The most distinctive residue at this site is an aspartate on one of the target's helices, where several side chains of the starting binder converge. The target is a NUDIX domain-containing protein, possibly just one domain of it, and the binder is an 84-residue minibinder. Every structure and outcome here is computed, and nothing has been measured.

Target sequence: MQMNRFQRVRAKVFLTLKGIWHRLTVGARVMLVDGDKVFLIRHTYVPGWQFPGGGVDPGETVEAAARREVEEETGYRVTGEMALQHIFHNTSTVTDRDHVAFYVATQFEQAFVFKPNREIAEARWFDRRALPEKVTPATSQRIDEYFDKVPRRDVWGY

Starting binder sequence: MLLHKRWKFEVNGEEYIGNAYLFENYNEDGEEIYVLDATIYEPGSTDGYYIIVFVKKEEVSDDPEEVFEMLKEEVEEIFKKLLQ

Predicted structure:
């Protein structure tokens, strides 16, 4: 639903008075696991290899967003359980109000063959012991927590 | 990410595992820094401590291995003080 210019000005005033600064955002990230392999993506406009994922749309559950983003960004459709690992505070964002729900999925099928596009430059499997040079530290941390039982943090990281 | 290492060390006769990531970043002044982000835990524990240290690139070696070892020593020293 789009607000016209007049409605946006009035909403800004009310939201300031009502403390809109307390709002939180939630995104989802999914680690697809096949034995010792994990599926990572690399965006065209930001550095680093990361898990597929994205924001939760209005009217959408967090799990539904996770399934949707995985399929869109990788071509894989999760057919089994989306196992929630934890909800992390993401302090590396502009607002310090972002949270990441992190899921692991081990049952999935290829719905289509992913091809690079304007948003995703690469998407492929990596062995957890041979991650790409520019994997983000947060991604590596989640992998270590899952596979090697390194104690989990509450913050997503860098 | 420049380096990822896991190692064992002892404090007061107890064994600990360090698991750390070395990477590059910028401080608030826009200067390049190295960051060592470490988790320290007892084997088999679900609890751990995390210690993050950083240093300006211009103040240290440009060899990531040397930087890792220097910052690892700092992490271990900080951890030892926390246990005292």
């Amino acid at each position: 639903m789009q607000m016209n210019r007049f409605q946006r000005v009035r909403a800004k005033v009310f939201l300031t008075l009502k403390g809109i600064w307390h709002r939180l955002t939630v995104g989802a990230r999914v680690m697809l696991v096949d034995g010792d392999k994990v599926f990572l993506i690399r965006h065209t406009y930001v550095p680093g290899w990361q898990f597929p994922g994205g924001g939760v749309d209005p009217g959408e559950t967090v799990e539904a967003a996770a399934r949707r983003e995985v399929e869109e960004e990788t071509g894989y459709r999760v057919t089994g359980e989306m196992a929630l690992q934890h909800i992390f505070h993401n302090t590396s964002t502009v607002t310090d109000r972002d949270h990441v729900a992190f899921y692991v999925a081990t049952q999935f099928e290829q719905a289509f063959v992913f091809k690079p596009n304007r948003e995703i430059a690469e998407a492929r499997w990596f062995d957890r012991r041979a991650l790409p040079e520019k994997v983000t530290p947060a991604t590596s941390q989640r992998i270590d927590e899952y596979f090697d039982k390194v104690p989990r943090r509450d913050v997503w990281g860098y | 990410m420049l380096l990822h290492k896991r190692w064992k060390f002892e404090v007061n006769g107890e064994e600990y595992i360090g698991n750390a990531y070395l990477f590059e970043n910028y401080n608030e002044d826009g200067e390049e820094i190295y960051v060592l982000d470490a988790t320290i835990y007892e084997p088999g524990s679900t609890d751990g401590y995390y210690i993050i240290v950083f240093v300006k690139k211009e103040e240290v070696s440009d060899d990531p291995e040397e930087v890792f070892e220097m910052l690892k020593e700092e992490v271990e020293e900080i951890f030892k003080k926390l246990l005292q």

That aspartate is the target's Asp144, which shares its helix with Pro137, Ser140, Gln141 and Asp148. Loops supply Glu133 to Thr136, Val150 to Arg153, and Tyr158. The binder faces this surface mainly with four strands. Each mutant is made from the best design so far, called the baseline, and compared with it. Substitutions are always in the binder.

### Arg6 to Val, Asp37 to Leu

Arg6, on the first strand, forms salt bridges with the target's Asp144 and Asp148. Asp37, on the third, hydrogen bonds to the target's Gln141 and pairs with its Arg153.

The mutant is predicted to destabilize the complex severely and is dropped. No reliable binding arrangement emerges. Both substitutions put hydrocarbon opposite charged groups, which probably leaves those groups without partners, but either could be the main cause.

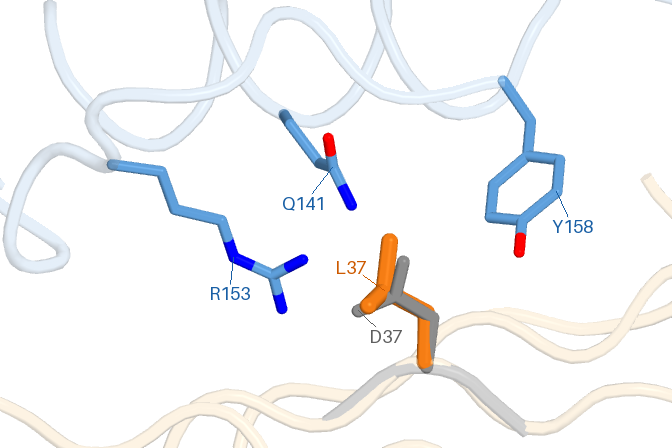
Asp37 to Leu laid onto the baseline pose near Gln141, Arg153 and Tyr158, with the old side chain gray, the new one orange and target residues blue. Throughout, dashed lines are the polar contacts of just the one model drawn; the text counts only contacts that most of the models share.

### His4 to Arg, Asp47 to Ser

His4, on the first strand, hydrogen bonds to the target's Asp144, while Asp47 sits in a loop and only grazes the target's Pro151.

The modelled interface improves, and both substitutions enter the baseline. Arg4 forms salt bridges with Asp144 and Asp148, although the binder's Asn19 loses its hydrogen bond to Asp144. Ser47 stays marginal. A long cation reaching carboxylates one helical turn apart is the likelier explanation, though removing the negative charge at 47 may also help.

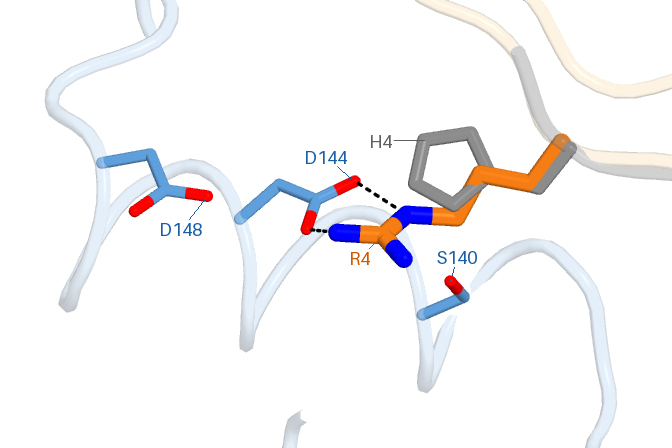
His4 to Arg beside the target's Ser140, Asp144 and Asp148.

### Arg4 to Gly, Tyr21 to His

Arg4 bridges the target's aspartates. Tyr21, on the second strand, lies against the target's Ser140 and Gln141 and hydrogen bonds to Asp144.

A large destabilization is predicted, so the baseline stands. The binder has no dependable placement. Glycine removes the charge and tends to weaken a strand, while histidine has less reach than tyrosine, so Asp144 may lose support from both sides.

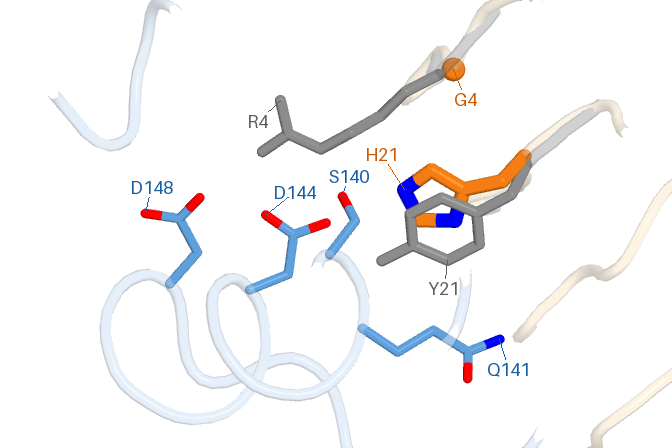
Tyr21 to His and Arg4 to Gly laid onto the baseline pose, with the target's Ser140, Gln141, Asp144 and Asp148.

### Arg4 to Leu, Phe23 to Ile

Arg4's salt bridges are again involved, this time with Phe23, a second-strand residue that rests against the target's Pro137 and Tyr158.

The modelled interface deteriorates sharply, with no trustworthy pose, and neither substitution stays. Leucine cannot pair with a carboxylate, and isoleucine lacks the flat face that suits proline and tyrosine rings. Their separate effects are unknown.

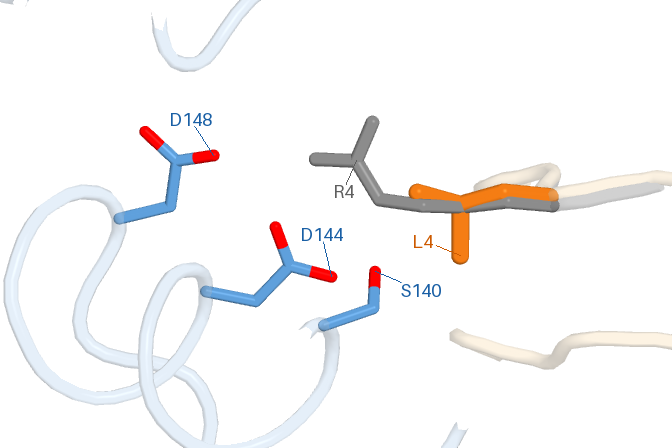
Arg4 to Leu laid onto the baseline pose by the target's Ser140, Asp144 and Asp148.

### Tyr21 to Phe, Ala38 to Met

Tyr21 hydrogen bonds to the target's Asp144 and covers Ser140 and Gln141. Ala38, on the third strand, just brushes the target's Arg153.

This pair is predicted to destabilize the complex greatly and is discarded. No clear binding mode remains. It is tempting to blame the missing hydroxyl, but Ala38 lies between residues that face the target, so methionine there probably points inward and could crowd the binder's core.

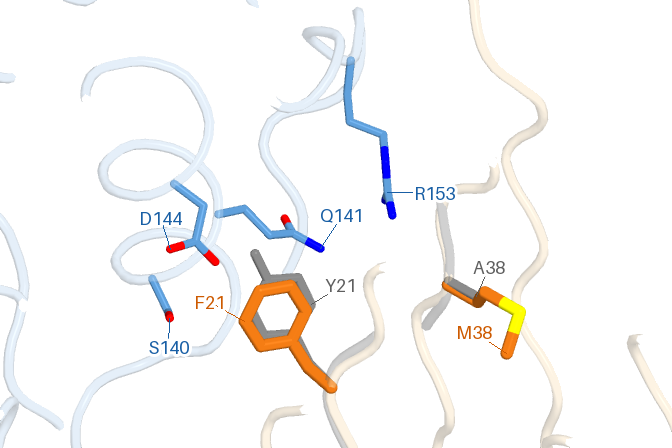
Tyr21 to Phe and Ala38 to Met laid onto the baseline pose, near the target's Ser140, Gln141, Asp144 and Arg153.

### Arg4 to His, Tyr41 to Asp

Arg4 pairs with the target's Asp144 and Asp148, and Tyr41, on the third strand, covers the target's Val150 and Pro151.

Again the modelled interface deteriorates drastically, and the baseline is unchanged. The mutant cannot be placed reliably. Since the starting design docks with His4, suspicion falls more on Asp41, which offers a short, charged side chain to a nonpolar patch.

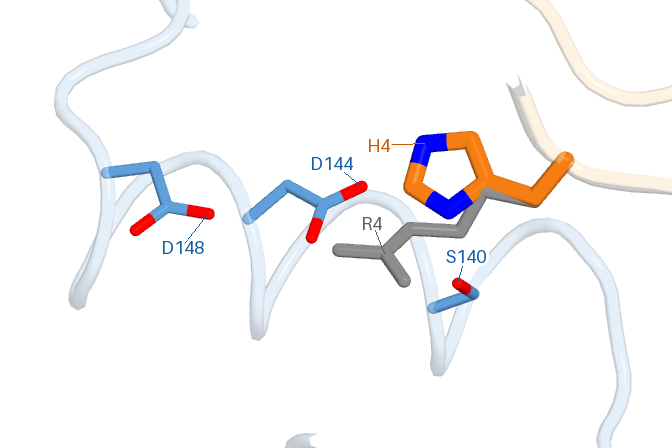
Arg4 to His laid onto the baseline pose opposite the target's Ser140, Asp144 and Asp148.

### Phe23 to Tyr

Phe23 sits against the target's Pro137 and Tyr158.

The modelled interface is essentially unchanged, so phenylalanine stays. Tyr23 touches the same residues and adds no hydrogen bond, suggesting that the ring does the work and the hydroxyl is merely tolerated.

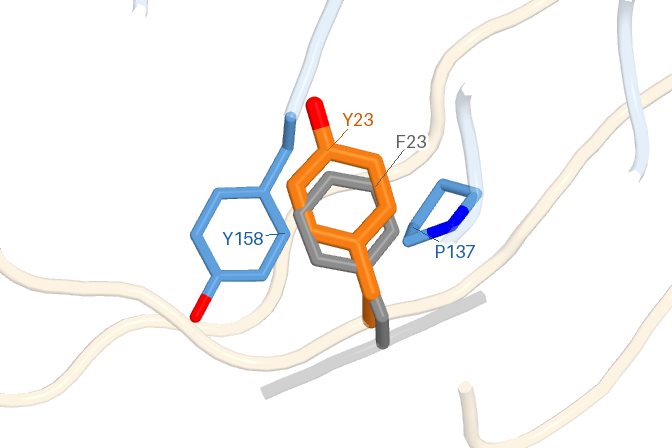
Phe23 to Tyr with the target's Pro137 and Tyr158.

### Asn19 to Leu, Gly48 to Ala, Pro64 to Met

Asn19, on the second strand, touches the target's Val150. Gly48, in a loop, skims the target's Pro151, and Pro64, in the binder's helix, has no consistent target contact.

Together these are predicted to stabilize the complex, and all are carried forward. Leu19 rests on Asp144 as well as Val150, Ala48 meets Pro151, and Met64 stays out of the interface. The binder's Leu2 gains a backbone hydrogen bond with the target's Glu133 and contact with Pro137. Meanwhile, binder Met1 leaves Ser140, Arg6 loses its salt bridge to Asp144, and Thr39 leaves Val150.

Better nonpolar coverage of Val150 and Pro151 is a plausible reason, as is removing a proline from a helix. No single substitution can take the credit.

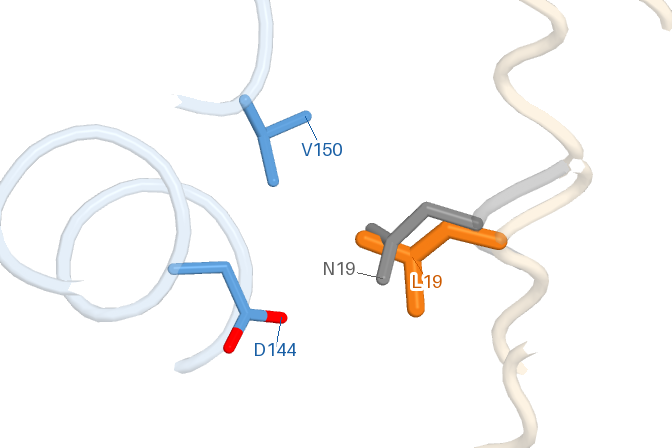
Asn19 to Leu against the target's Asp144 and Val150.

### Tyr41 to Leu, Ser47 to Gln

Tyr41 spans the target's Val150 and Pro151, while Ser47 makes only glancing contact with Pro151.

The modelled interface deteriorates, and the mutant is set aside. Leu41 keeps Pro151 but loses Val150, Gln47 has no regular contact, and the binder's Met1 picks up the target's Glu133. Leucine is probably too small to cover the patch as the ring does.

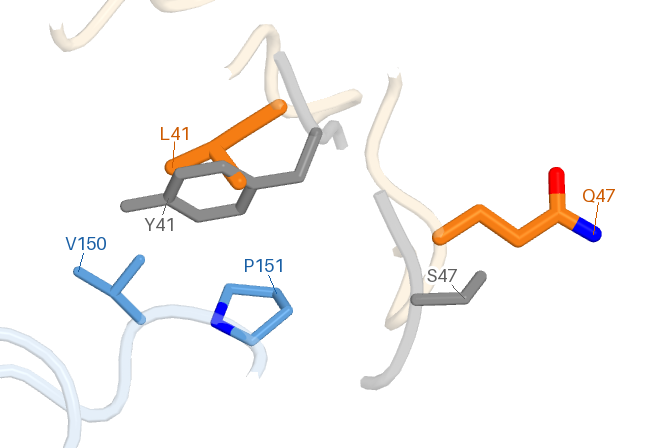
Tyr41 to Leu and Ser47 to Gln near the target's Val150 and Pro151.

### Tyr41 to Leu, Ile52 to Ala

The same substitution of Tyr41, over the target's Val150 and Pro151, now comes with one at Ile52, a fourth-strand residue without lasting target contact.

The predicted destabilization is large, and both are rejected. Leu41 again reaches only Pro151, and Ala52 remains clear of the target. Contacts do not explain the steeper drop, though trimming Ile52 may loosen the binder's own packing.

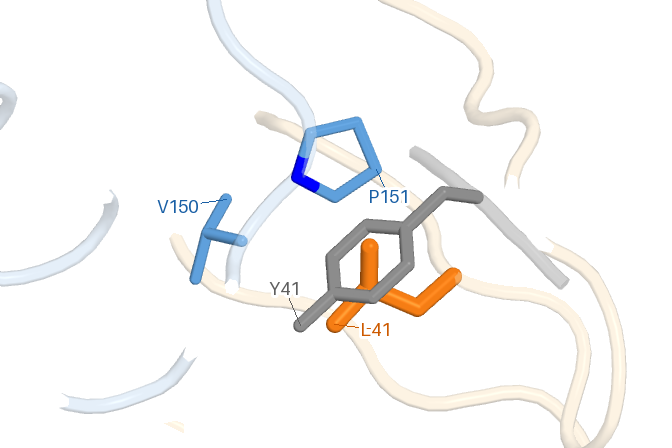
Tyr41 to Leu beside the target's Val150 and Pro151.

### Arg6 to His, Tyr21 to Arg

In this baseline Arg6 only brushes the target's Asp148 and Val150. Tyr21 still lies on Ser140 and Gln141 and hydrogen bonds to Asp144.

The modelled interface deteriorates badly, leaving the baseline in place. Yet Arg21 looks well connected: it touches Pro137, lies against and hydrogen bonds to Ser140 and Gln141, and forms a salt bridge with Asp144. His6 loses contact, and the binder's Asp37 loses its hydrogen bond to Gln141. A flexible arginine may compete with neighbouring interactions and fit less well than a rigid ring, though His6 could share the blame. Extra polar contacts need not mean a better prediction.

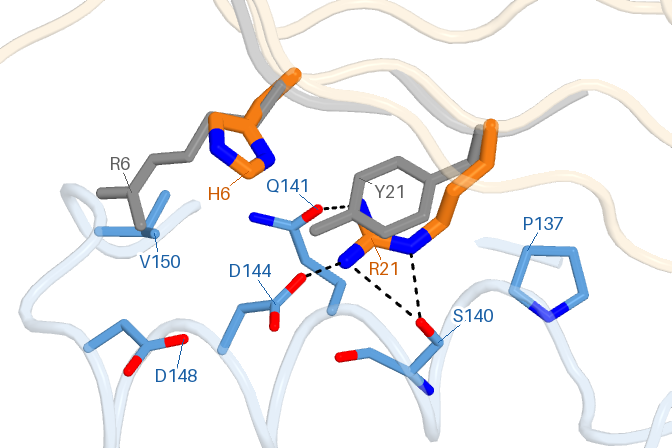
Tyr21 to Arg and Arg6 to His among the target's Pro137, Ser140, Gln141, Asp144, Asp148 and Val150.

### Thr39 to Ser

Thr39, on the third strand, hydrogen bonds to the target's Arg153.

This substitution alone is predicted to stabilize the complex and joins the baseline. Ser39 keeps the same hydrogen bond, so the contacts reveal no cause. Losing the methyl group may relieve crowding or let the hydroxyl orient more freely.

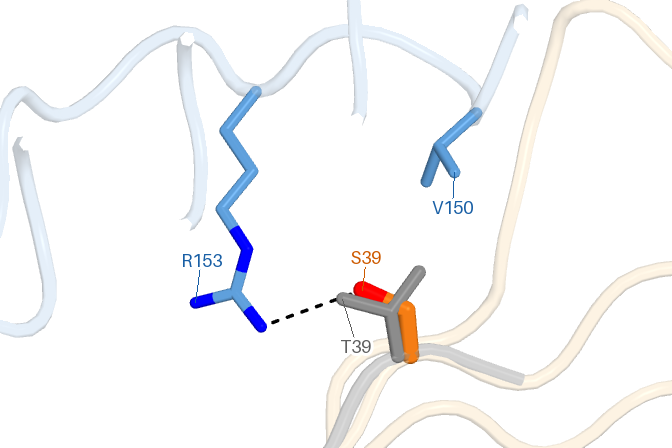
Thr39 to Ser near the target's Val150 and Arg153.

### Phe23 to Asn

Phe23 lays its ring against the target's Pro137 and Tyr158.

Asparagine is predicted to destabilize the complex heavily and is not kept. Asn23 still touches Pro137 and hydrogen bonds to the backbone of Val135, but loses Tyr158, and the pose shifts. Binder Leu2 loses Glu133, Val135 and Pro137, with Met1 taking over the backbone bond to Glu133. Binder Asp37 gains a hydrogen bond to the Tyr158 backbone, and Ala38's backbone gains one to Arg153. These evidently do not compensate, which suggests that the ring helps set the binder's position.

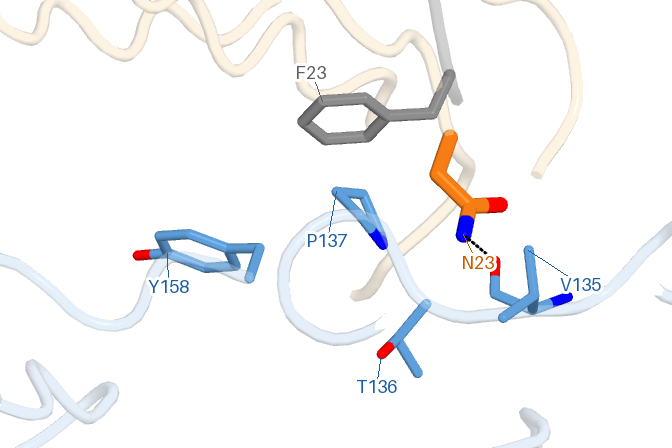
Phe23 to Asn with the target's Val135, Thr136, Pro137 and Tyr158.

### Glu42 to Gln, Glu73 to Lys

Glu42 lies in a loop and Glu73 in the binder's helix, and neither has a persistent target contact.

The modelled interface improves, and both substitutions are adopted. The new residues also stay off the target, so contacts offer no explanation. Making this acidic binder less negative might ease its approach to the target's aspartates or reduce repulsion within the binder.

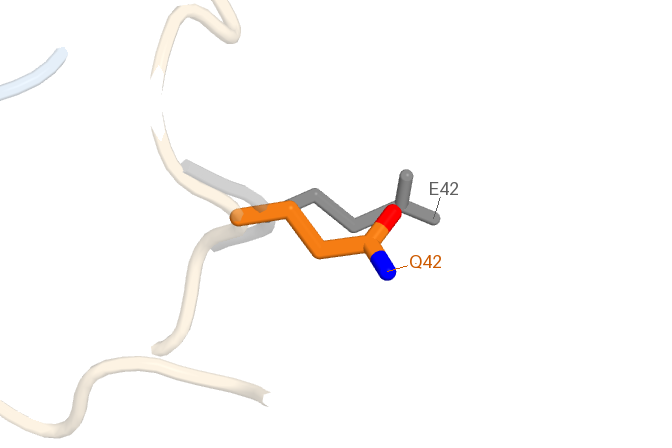
Glu42 to Gln, with no target residue close enough to be drawn.

### Met1 to Gln, Leu2 to Ile, Leu19 to Glu

Met1 touches the target's Glu133. Leu2 makes a backbone hydrogen bond with that residue and nestles against Val135 and Pro137, while Leu19 rests on Asp144 and Val150.

The prediction is a major destabilization, so the baseline holds. No credible pose results. Glu19 would put a negative charge beside Asp144, an obvious suspect, but the terminal substitutions could also disturb the fit around Val135.

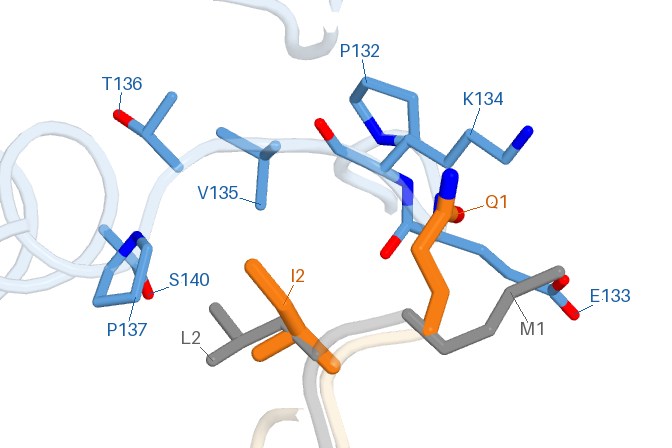
Leu2 to Ile and Met1 to Gln laid onto the baseline pose, along the target's Pro132 to Pro137 and Ser140.

### Leu19 to Asn, Tyr50 to Phe, Phe54 to Lys

Leu19 contacts the target's Asp144 and Val150. On the fourth strand, Tyr50 lies against the target's Arg153 and hydrogen bonds to the backbone of Arg152, while Phe54 has no stable contact.

The modelled interface holds about level, and the baseline is retained. Asn19 keeps only Val150, Phe50 keeps Arg153 without the hydrogen bond, and Lys54 grazes Tyr158. The binder's Arg6 regains its salt bridge to Asp144. Neither Leu19 nor the Tyr50 hydroxyl seems essential, although gains and losses may cancel.

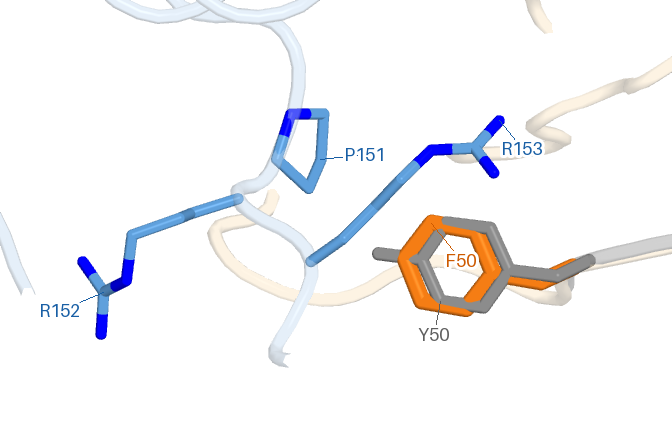
Tyr50 to Phe beside the target's Pro151, Arg152 and Arg153.

### Phe23 to Glu, Ala38 to Ser, Tyr50 to Trp

Phe23 meets the target's Pro137 and Tyr158, Ala38 lightly touches Arg153, and Tyr50 engages Arg153 and the Arg152 backbone.

This combination is predicted to destabilize the complex and is not adopted. Glu23 keeps both neighbours and hydrogen bonds to Tyr158, while Ser38 remains marginal. Trp50 loses the backbone bond but spreads over Arg153, Val155 and Tyr158. The binder's Asn25, Val35 and Ile52 also gain contact with Tyr158. Losing the ring at 23 probably outweighs these additions, although the other substitutions cannot be cleared.

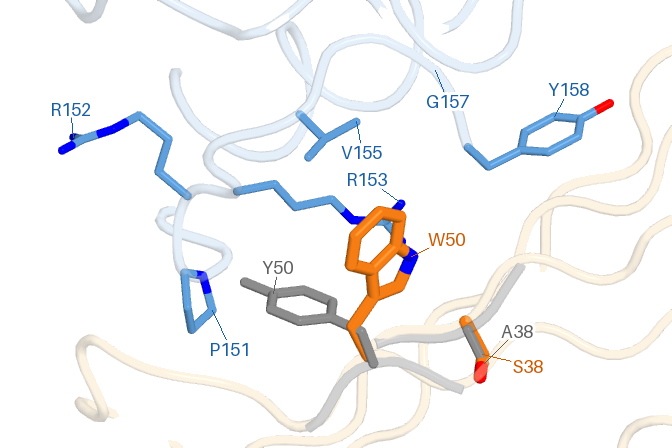
Tyr50 to Trp and Ala38 to Ser near the target's Pro151, Arg152, Arg153, Val155, Gly157 and Tyr158.

### The resulting design

The best design is the baseline reached with Glu42 to Gln and Glu73 to Lys. It also carries Arg4, Leu19, Ser39, Ser47, Ala48 and Met64. Its modelled interface is confidently placed and greatly improved over the start, and in it Arg6 forms a salt bridge with the target's Asp148.

Final binder sequence: MLLRKRWKFEVNGEEYIGLAYLFENYNEDGEEIYVLDASIYQPGSTSAYYIIVFVKKEEVSDDMEEVFEMLKKEVEEIFKKLLQ

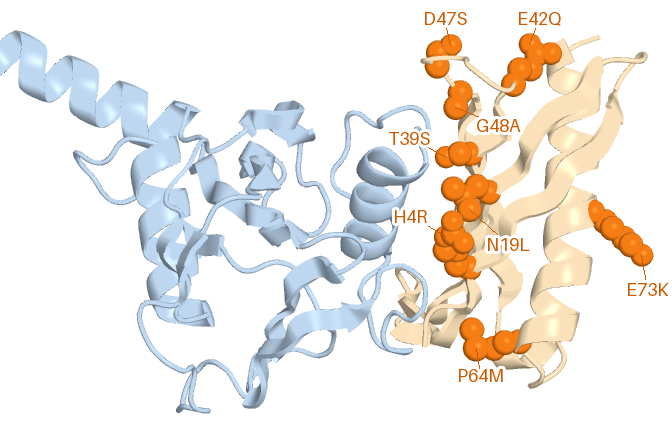
The whole final complex, with the target pale blue, the binder pale orange and side chains that differ from the start as orange spheres.

### What this target wants

The predictions favor positive charge opposite the target's Asp144 and Asp148, supplied by binder Arg4 and Arg6, with Tyr21 lying along the helix and hydrogen bonding to Asp144. Around the target's Arg153, they favor acidic Asp37, a small hydroxyl at 39 and an aromatic ring at 50.

On the nonpolar patches, they favor Phe or Tyr at binder position 23 for Pro137 and Tyr158, and Tyr41, supported by Leu19 and Ala48, for Val150 and Pro151. Leu2 holds the edge at Glu133 to Pro137.

They disfavor giving up the rings at 21, 23 and 41, removing the charged partners, or placing an acid at 19 or 41. The evidence is cleanest at 23 and 39, where substitutions are made alone, and the rest is inferred from combinations.